User: The target is an HTH iclR-type domain-containing protein from Thermoproteota, possibly just one domain of it. Where does this 73-residue minibinder sit on it?

Target: MVCAKSQVLDEKGIKILKALAEFTEPATCKQISEKSGVPVKSVIGKMRALVRAGYVERPEKGKYIITDKGKEAIKK

Starting binder: PHFSEEMVEEIADIVEEAGFVNFDEDNEEEFEELVDSIEEIFIDYFDIDPRKYSRRDYWRLMRRIKRRLRARQ

Reply: Its first two helices lie against a positively charged site, centred on the target helix bearing Lys41, Ile44, Gly45 and Arg48 and extending to the loop residues Arg58, Lys61 and Tyr64. All structures and affinity changes here are computed, not measured.

User: What does the swap Asp44His do to the binder?

Reply: Asp44 touches target Ile44, forms a salt bridge with Arg48 and hydrogen-bonds to Tyr64. Predicted affinity is about unchanged, so the swap is not kept. Histidine rests against target Thr28 and Cys29 instead, while binder Glu33 and Asp36 pair with target Arg48 and Arg58, perhaps offsetting the losses.

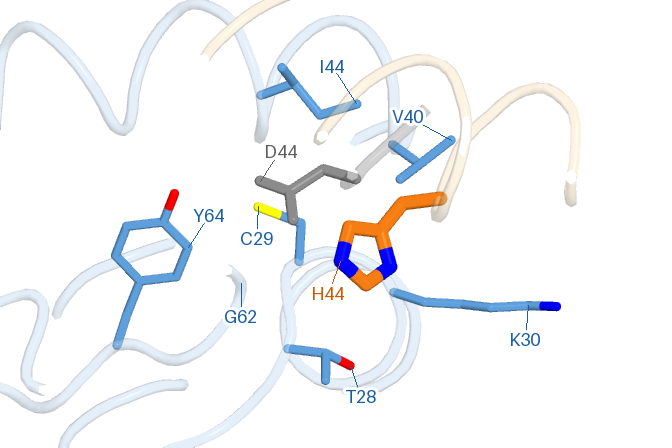
Asp44His, with the old side chain gray, the new one orange, and target residues including Thr28, Cys29, Ile44 and Tyr64 blue. Throughout, dashed lines are the polar contacts of just the one model drawn; some don't hold up in repeat predictions, and the text doesn't count them.

User: And Asp44Gln?

Reply: This replaces the same aspartate, beside target Ile44, Arg48 and Tyr64, with a neutral amide. Again predicted affinity holds level, and the start remains the best design so far. The binder docks differently, and glutamine finds no lasting partner, suggesting that the aspartate's contacts are dispensable.

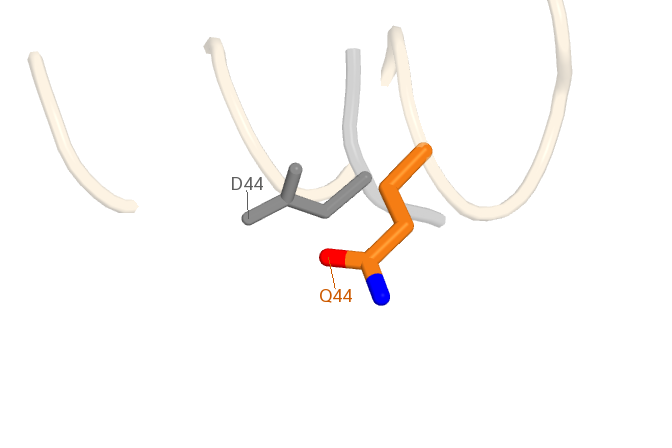
Asp44Gln, with the old binder superimposed on the new pose.

User: What about Ala18Leu in the first helix?

Reply: Ala18 lies against target Gly45 and Arg48. Predicted affinity decreases, and the binder cannot be placed reliably. Glycine lets a neighbouring helix come very close, so leucine probably lacks room.

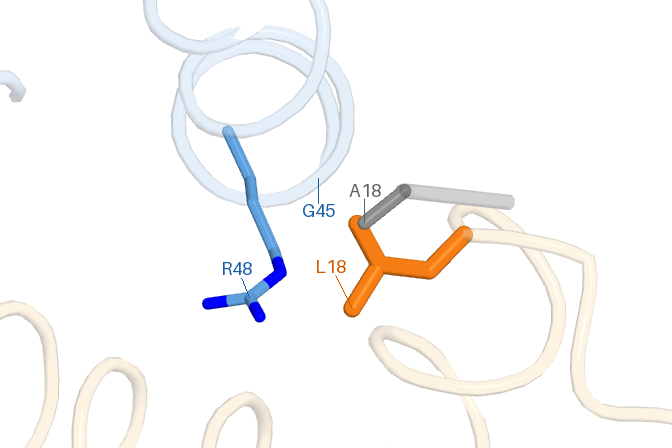
Ala18Leu beside target Gly45 and Arg48.

User: What happens with Ser37Leu in the second helix?

Reply: Ser37 only grazes target Arg48. This step brings a large increase in predicted affinity and is kept. Leucine settles against that arginine, probably covering the nonpolar stretch of its side chain. Binder Asp44 also reaches target Cys29, and binder Tyr45 reaches target Val40.

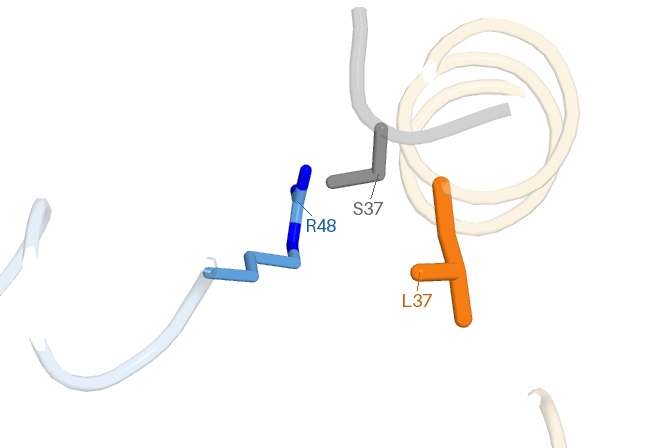
Ser37Leu beside target Arg48.

User: With Leu37 in place, how does Tyr45Ala fare?

Reply: Tyr45 leans on target Val40, Lys41 and Ile44. Predicted affinity increases, making this the best design so far. Alanine retains only the Lys41 contact, and binder Asp13 loses its salt bridge to that lysine. However, binder Asp36 pairs with target Arg58, and the backbone of binder Ala18 hydrogen-bonds to target Arg52. Removing the ring may let the helices seat better.

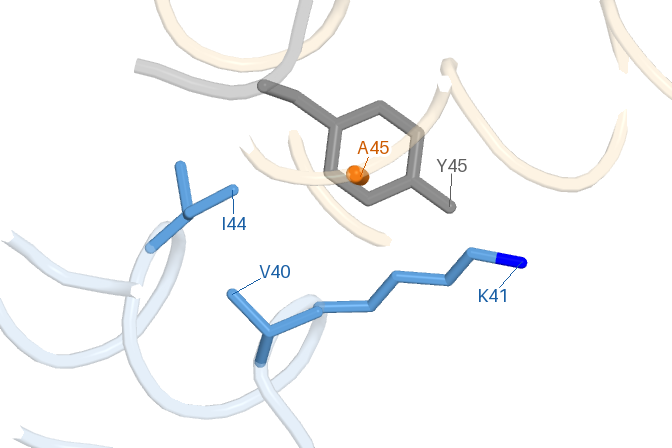
Tyr45Ala with target Val40, Lys41 and Ile44.

User: And Glu17Ala?

Reply: Glu17 forms a salt bridge with target Lys12 and touches Gly45. Predicted affinity decreases sharply, with no dependable binding arrangement. Alanine removes both charge and reach, and either loss could be responsible.

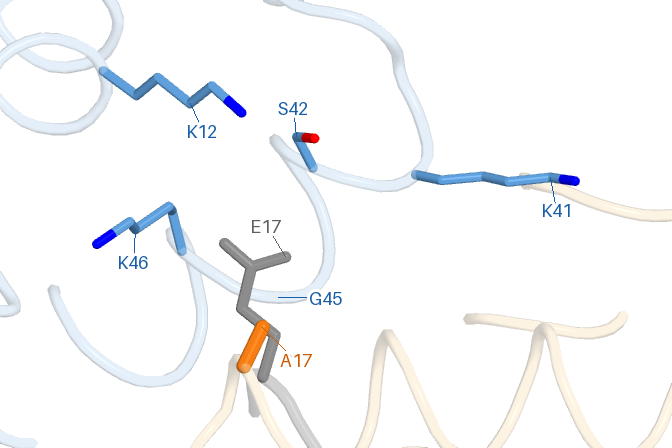
Glu17Ala with target Lys12, Ser42, Gly45 and Lys46.

User: What does Asp44Gln do in the current design?

Reply: Here Asp44 rests against target Lys30. Predicted affinity increases, and the swap is carried forward. Glutamine hydrogen-bonds to the backbone of target Lys30 and touches both that residue and Ile44, while binder Glu17 gains a salt bridge to target Lys46. Since this swap was neutral earlier, the intervening changes probably position the longer amide to reach the backbone.

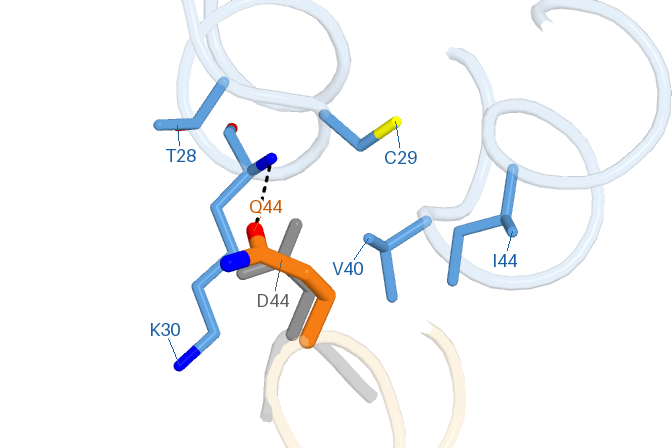
Asp44Gln with target Cys29, Lys30 and Ile44.

User: How about Ile41Trp?

Reply: Binder Ile41 meets target Ile44. The result is a large decrease in predicted affinity. Tryptophan touches target Lys41 as well as Ile44, but the binder shifts, separating its Glu17 from target Lys46 and its Ala18 from target Arg48. The bulky ring seems to push the first helix out of place.

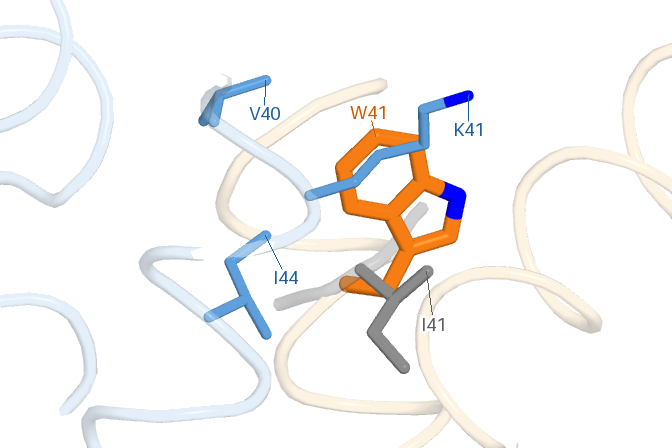
Ile41Trp with target Val40, Lys41 and Ile44.

User: What does Ala18Leu give on this background?

Reply: Ala18 now touches target Gly45 and Arg48, with its backbone bonded to Arg52. Predicted affinity decreases steeply. Leucine keeps only the Gly45 contact, while binder Ile14 and Glu17 lose packing of their own. Both attempts suggest a gap too narrow for leucine.

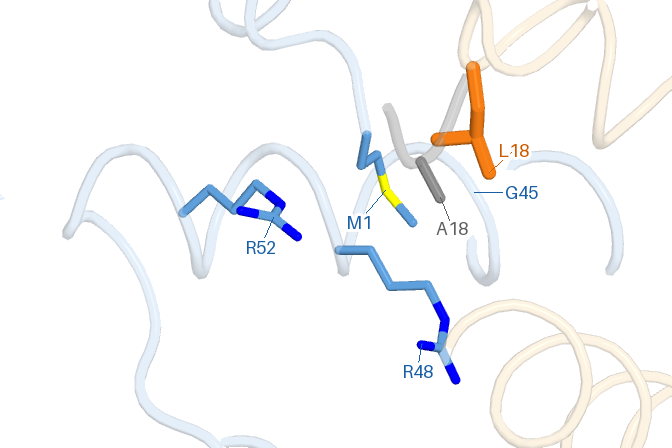
Ala18Leu with target Met1, Gly45, Arg48 and Arg52.

User: And Glu10Arg together with Leu37Ile?

Reply: Glu10 pairs with target Lys41, and Leu37 lies along target Arg48. Together the swaps greatly decrease predicted affinity. Isoleucine still touches Arg48, but the new arginine puts positive charge near Lys41, and binder Glu17 loses its salt bridges. Repulsion is plausible, as is a poorer fit of the beta-branched isoleucine; this step cannot separate them.

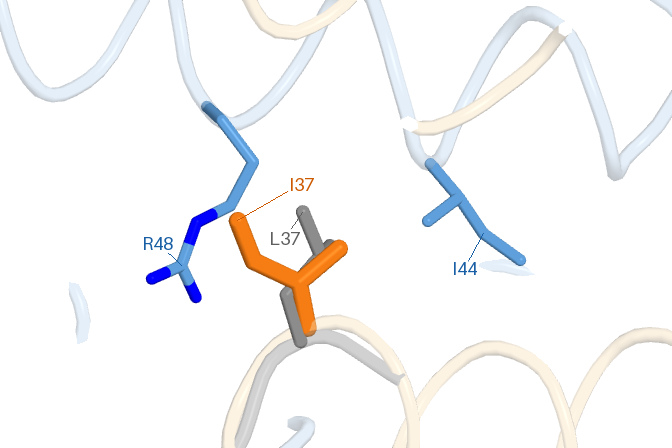
Leu37Ile with target Ile44 and Arg48.

User: What follows from Asp36Ser?

Reply: Asp36 bridges target Arg48 and Arg58. Predicted affinity decreases greatly, and the binder's placement becomes uncertain. A short, neutral serine presumably cannot hold these arginines as a carboxylate does.

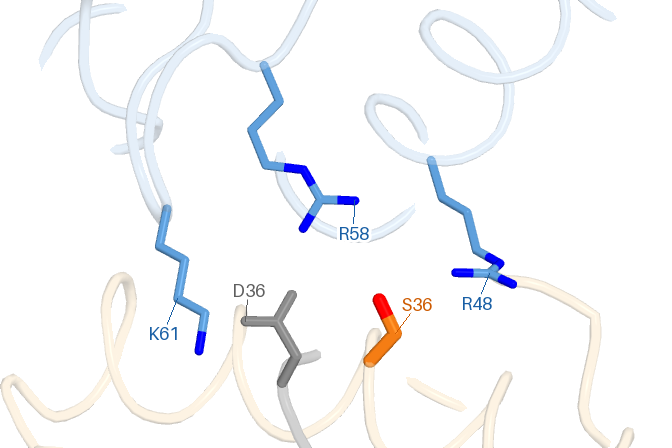
Asp36Ser with target Arg48, Arg58 and Lys61.

User: And Ile14His?

Reply: Ile14 nestles against target Lys41 and Ile44. There is a sharp decrease in predicted affinity, and no convincing docked structure emerges. Flat, polar histidine is probably a poor match for the surface formed by the target's isoleucine and the lysine's carbon chain.

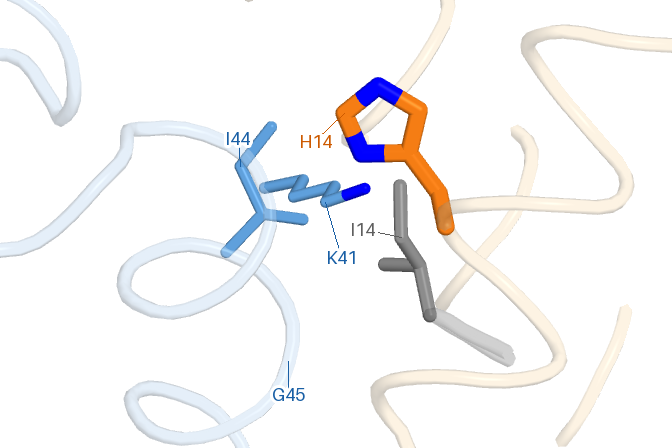
Ile14His with target Lys41, Ile44 and Gly45.

User: What about Phe46Ile?

Reply: Phe46 rests on target Lys41. This swap decreases predicted affinity. Isoleucine makes no persistent contact, binder Gln44 leaves target Ile44, and binder Asp47 loses its salt bridge to target Lys30. The ring's reach may help steady this end of the helix.

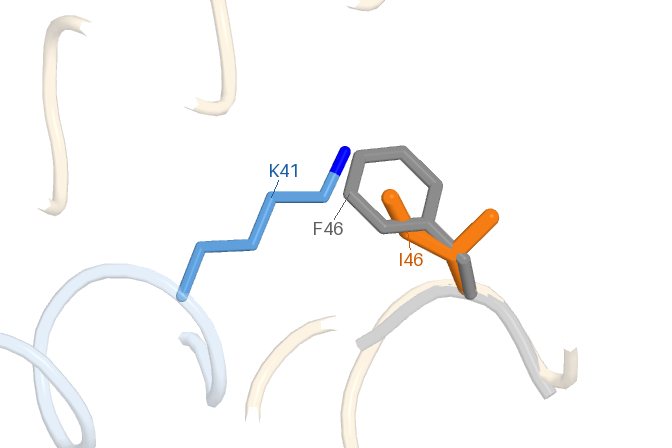
Phe46Ile beside target Lys41.

User: How do Glu17Leu and Ile43Glu fare together?

Reply: Glu17 pairs with target Lys12 and Lys46 and touches Gly45, whereas Ile43 just brushes target Lys30. Predicted affinity increases, so both swaps join the best design so far. Leucine gives up the salt bridges and covers target Ser42, Gly45 and Lys46; Glu43 still only skims Lys30. Nonpolar packing at position 17 may help, as may negative charge at 43 near a positive surface, but neither swap can take the credit alone.

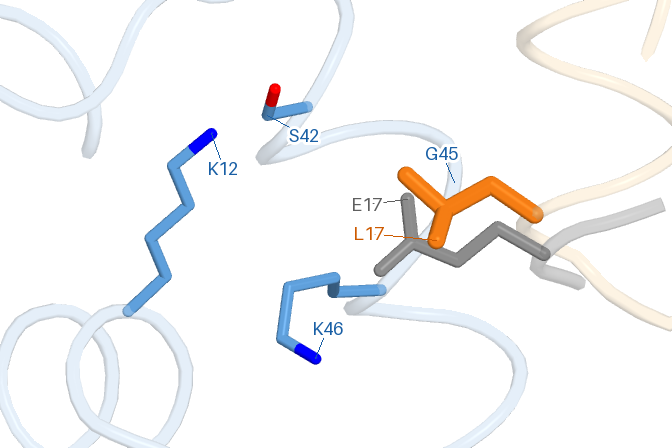
Glu17Leu with target Lys12, Ser42, Gly45 and Lys46.

User: What does Glu40Gln do?

Reply: Glu40 forms a salt bridge with target Arg48 and both touches and hydrogen-bonds to Tyr64. Predicted affinity decreases. Glutamine preserves the tyrosine contacts and reaches target Gly62, but its own link to Arg48 disappears, as does that of binder Asp36. Although binder Glu33 picks up that arginine, the charge at position 40 appears to matter.

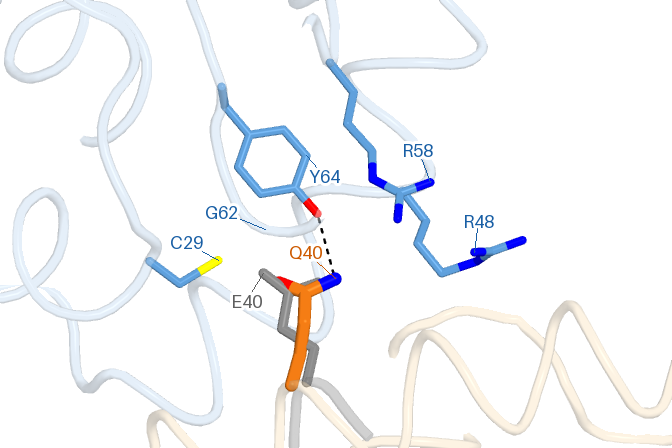
Glu40Gln with target Arg48, Arg58, Gly62 and Tyr64.

User: And Leu17Met?

Reply: Leu17 covers target Ser42, Gly45 and Lys46. Predicted affinity stays about the same, so leucine remains. Methionine touches the same residues. Given the earlier alanine result, this position probably needs enough side chain to cover the patch more than it needs a charge.

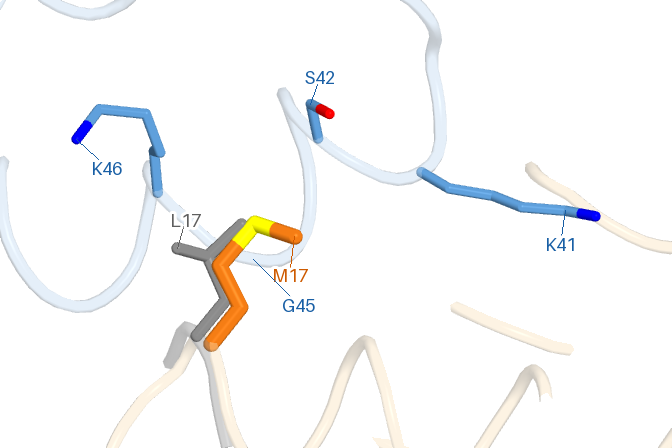
Leu17Met with target Lys41, Ser42, Gly45 and Lys46.

User: Which design is best overall?

Reply: The one carrying Glu17Leu, Ser37Leu, Ile43Glu, Asp44Gln and Tyr45Ala. Its predicted affinity is far above the start's, and its interface is modelled with confidence.

Final binder: PHFSEEMVEEIADIVELAGFVNFDEDNEEEFEELVDLIEEIFEQAFDIDPRKYSRRDYWRLMRRIKRRLRARQ

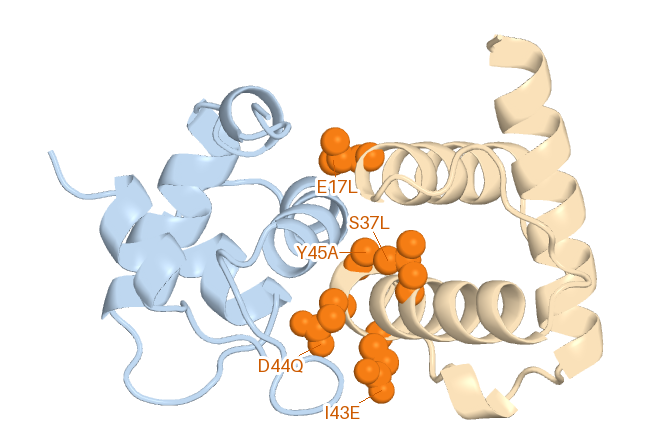
The final complex, with the target pale blue, the binder pale orange and side chains that differ from the start as orange spheres.

User: What does this target want from a binder?

Reply: The predictions favor close nonpolar packing bordered by acidic side chains. On the binder's first helix, that means Ile14 against target Lys41 and Ile44, leucine or methionine at 17, and a small Ala18 facing target Gly45. On the second, they favor Leu37 along target Arg48, isoleucine over tryptophan at 41, and a small Ala45 and aromatic Phe46 beside target Lys41. In that setting, binder Gln44 can bond to the backbone of target Lys30.

They also favor acids at binder positions 36 and 40, around target Arg48, Arg58 and Tyr64. Binder Glu10, Glu39 and Asp47 pair with target Lys41, Lys61 and Lys30 respectively, though no step isolates their value. The changes to avoid, by these predictions, are added bulk at binder positions 18 or 41, a polar ring at 14, trimming 17 to alanine or 46 to isoleucine, neutralizing 36 or 40, and possibly placing positive charge beside target Lys41.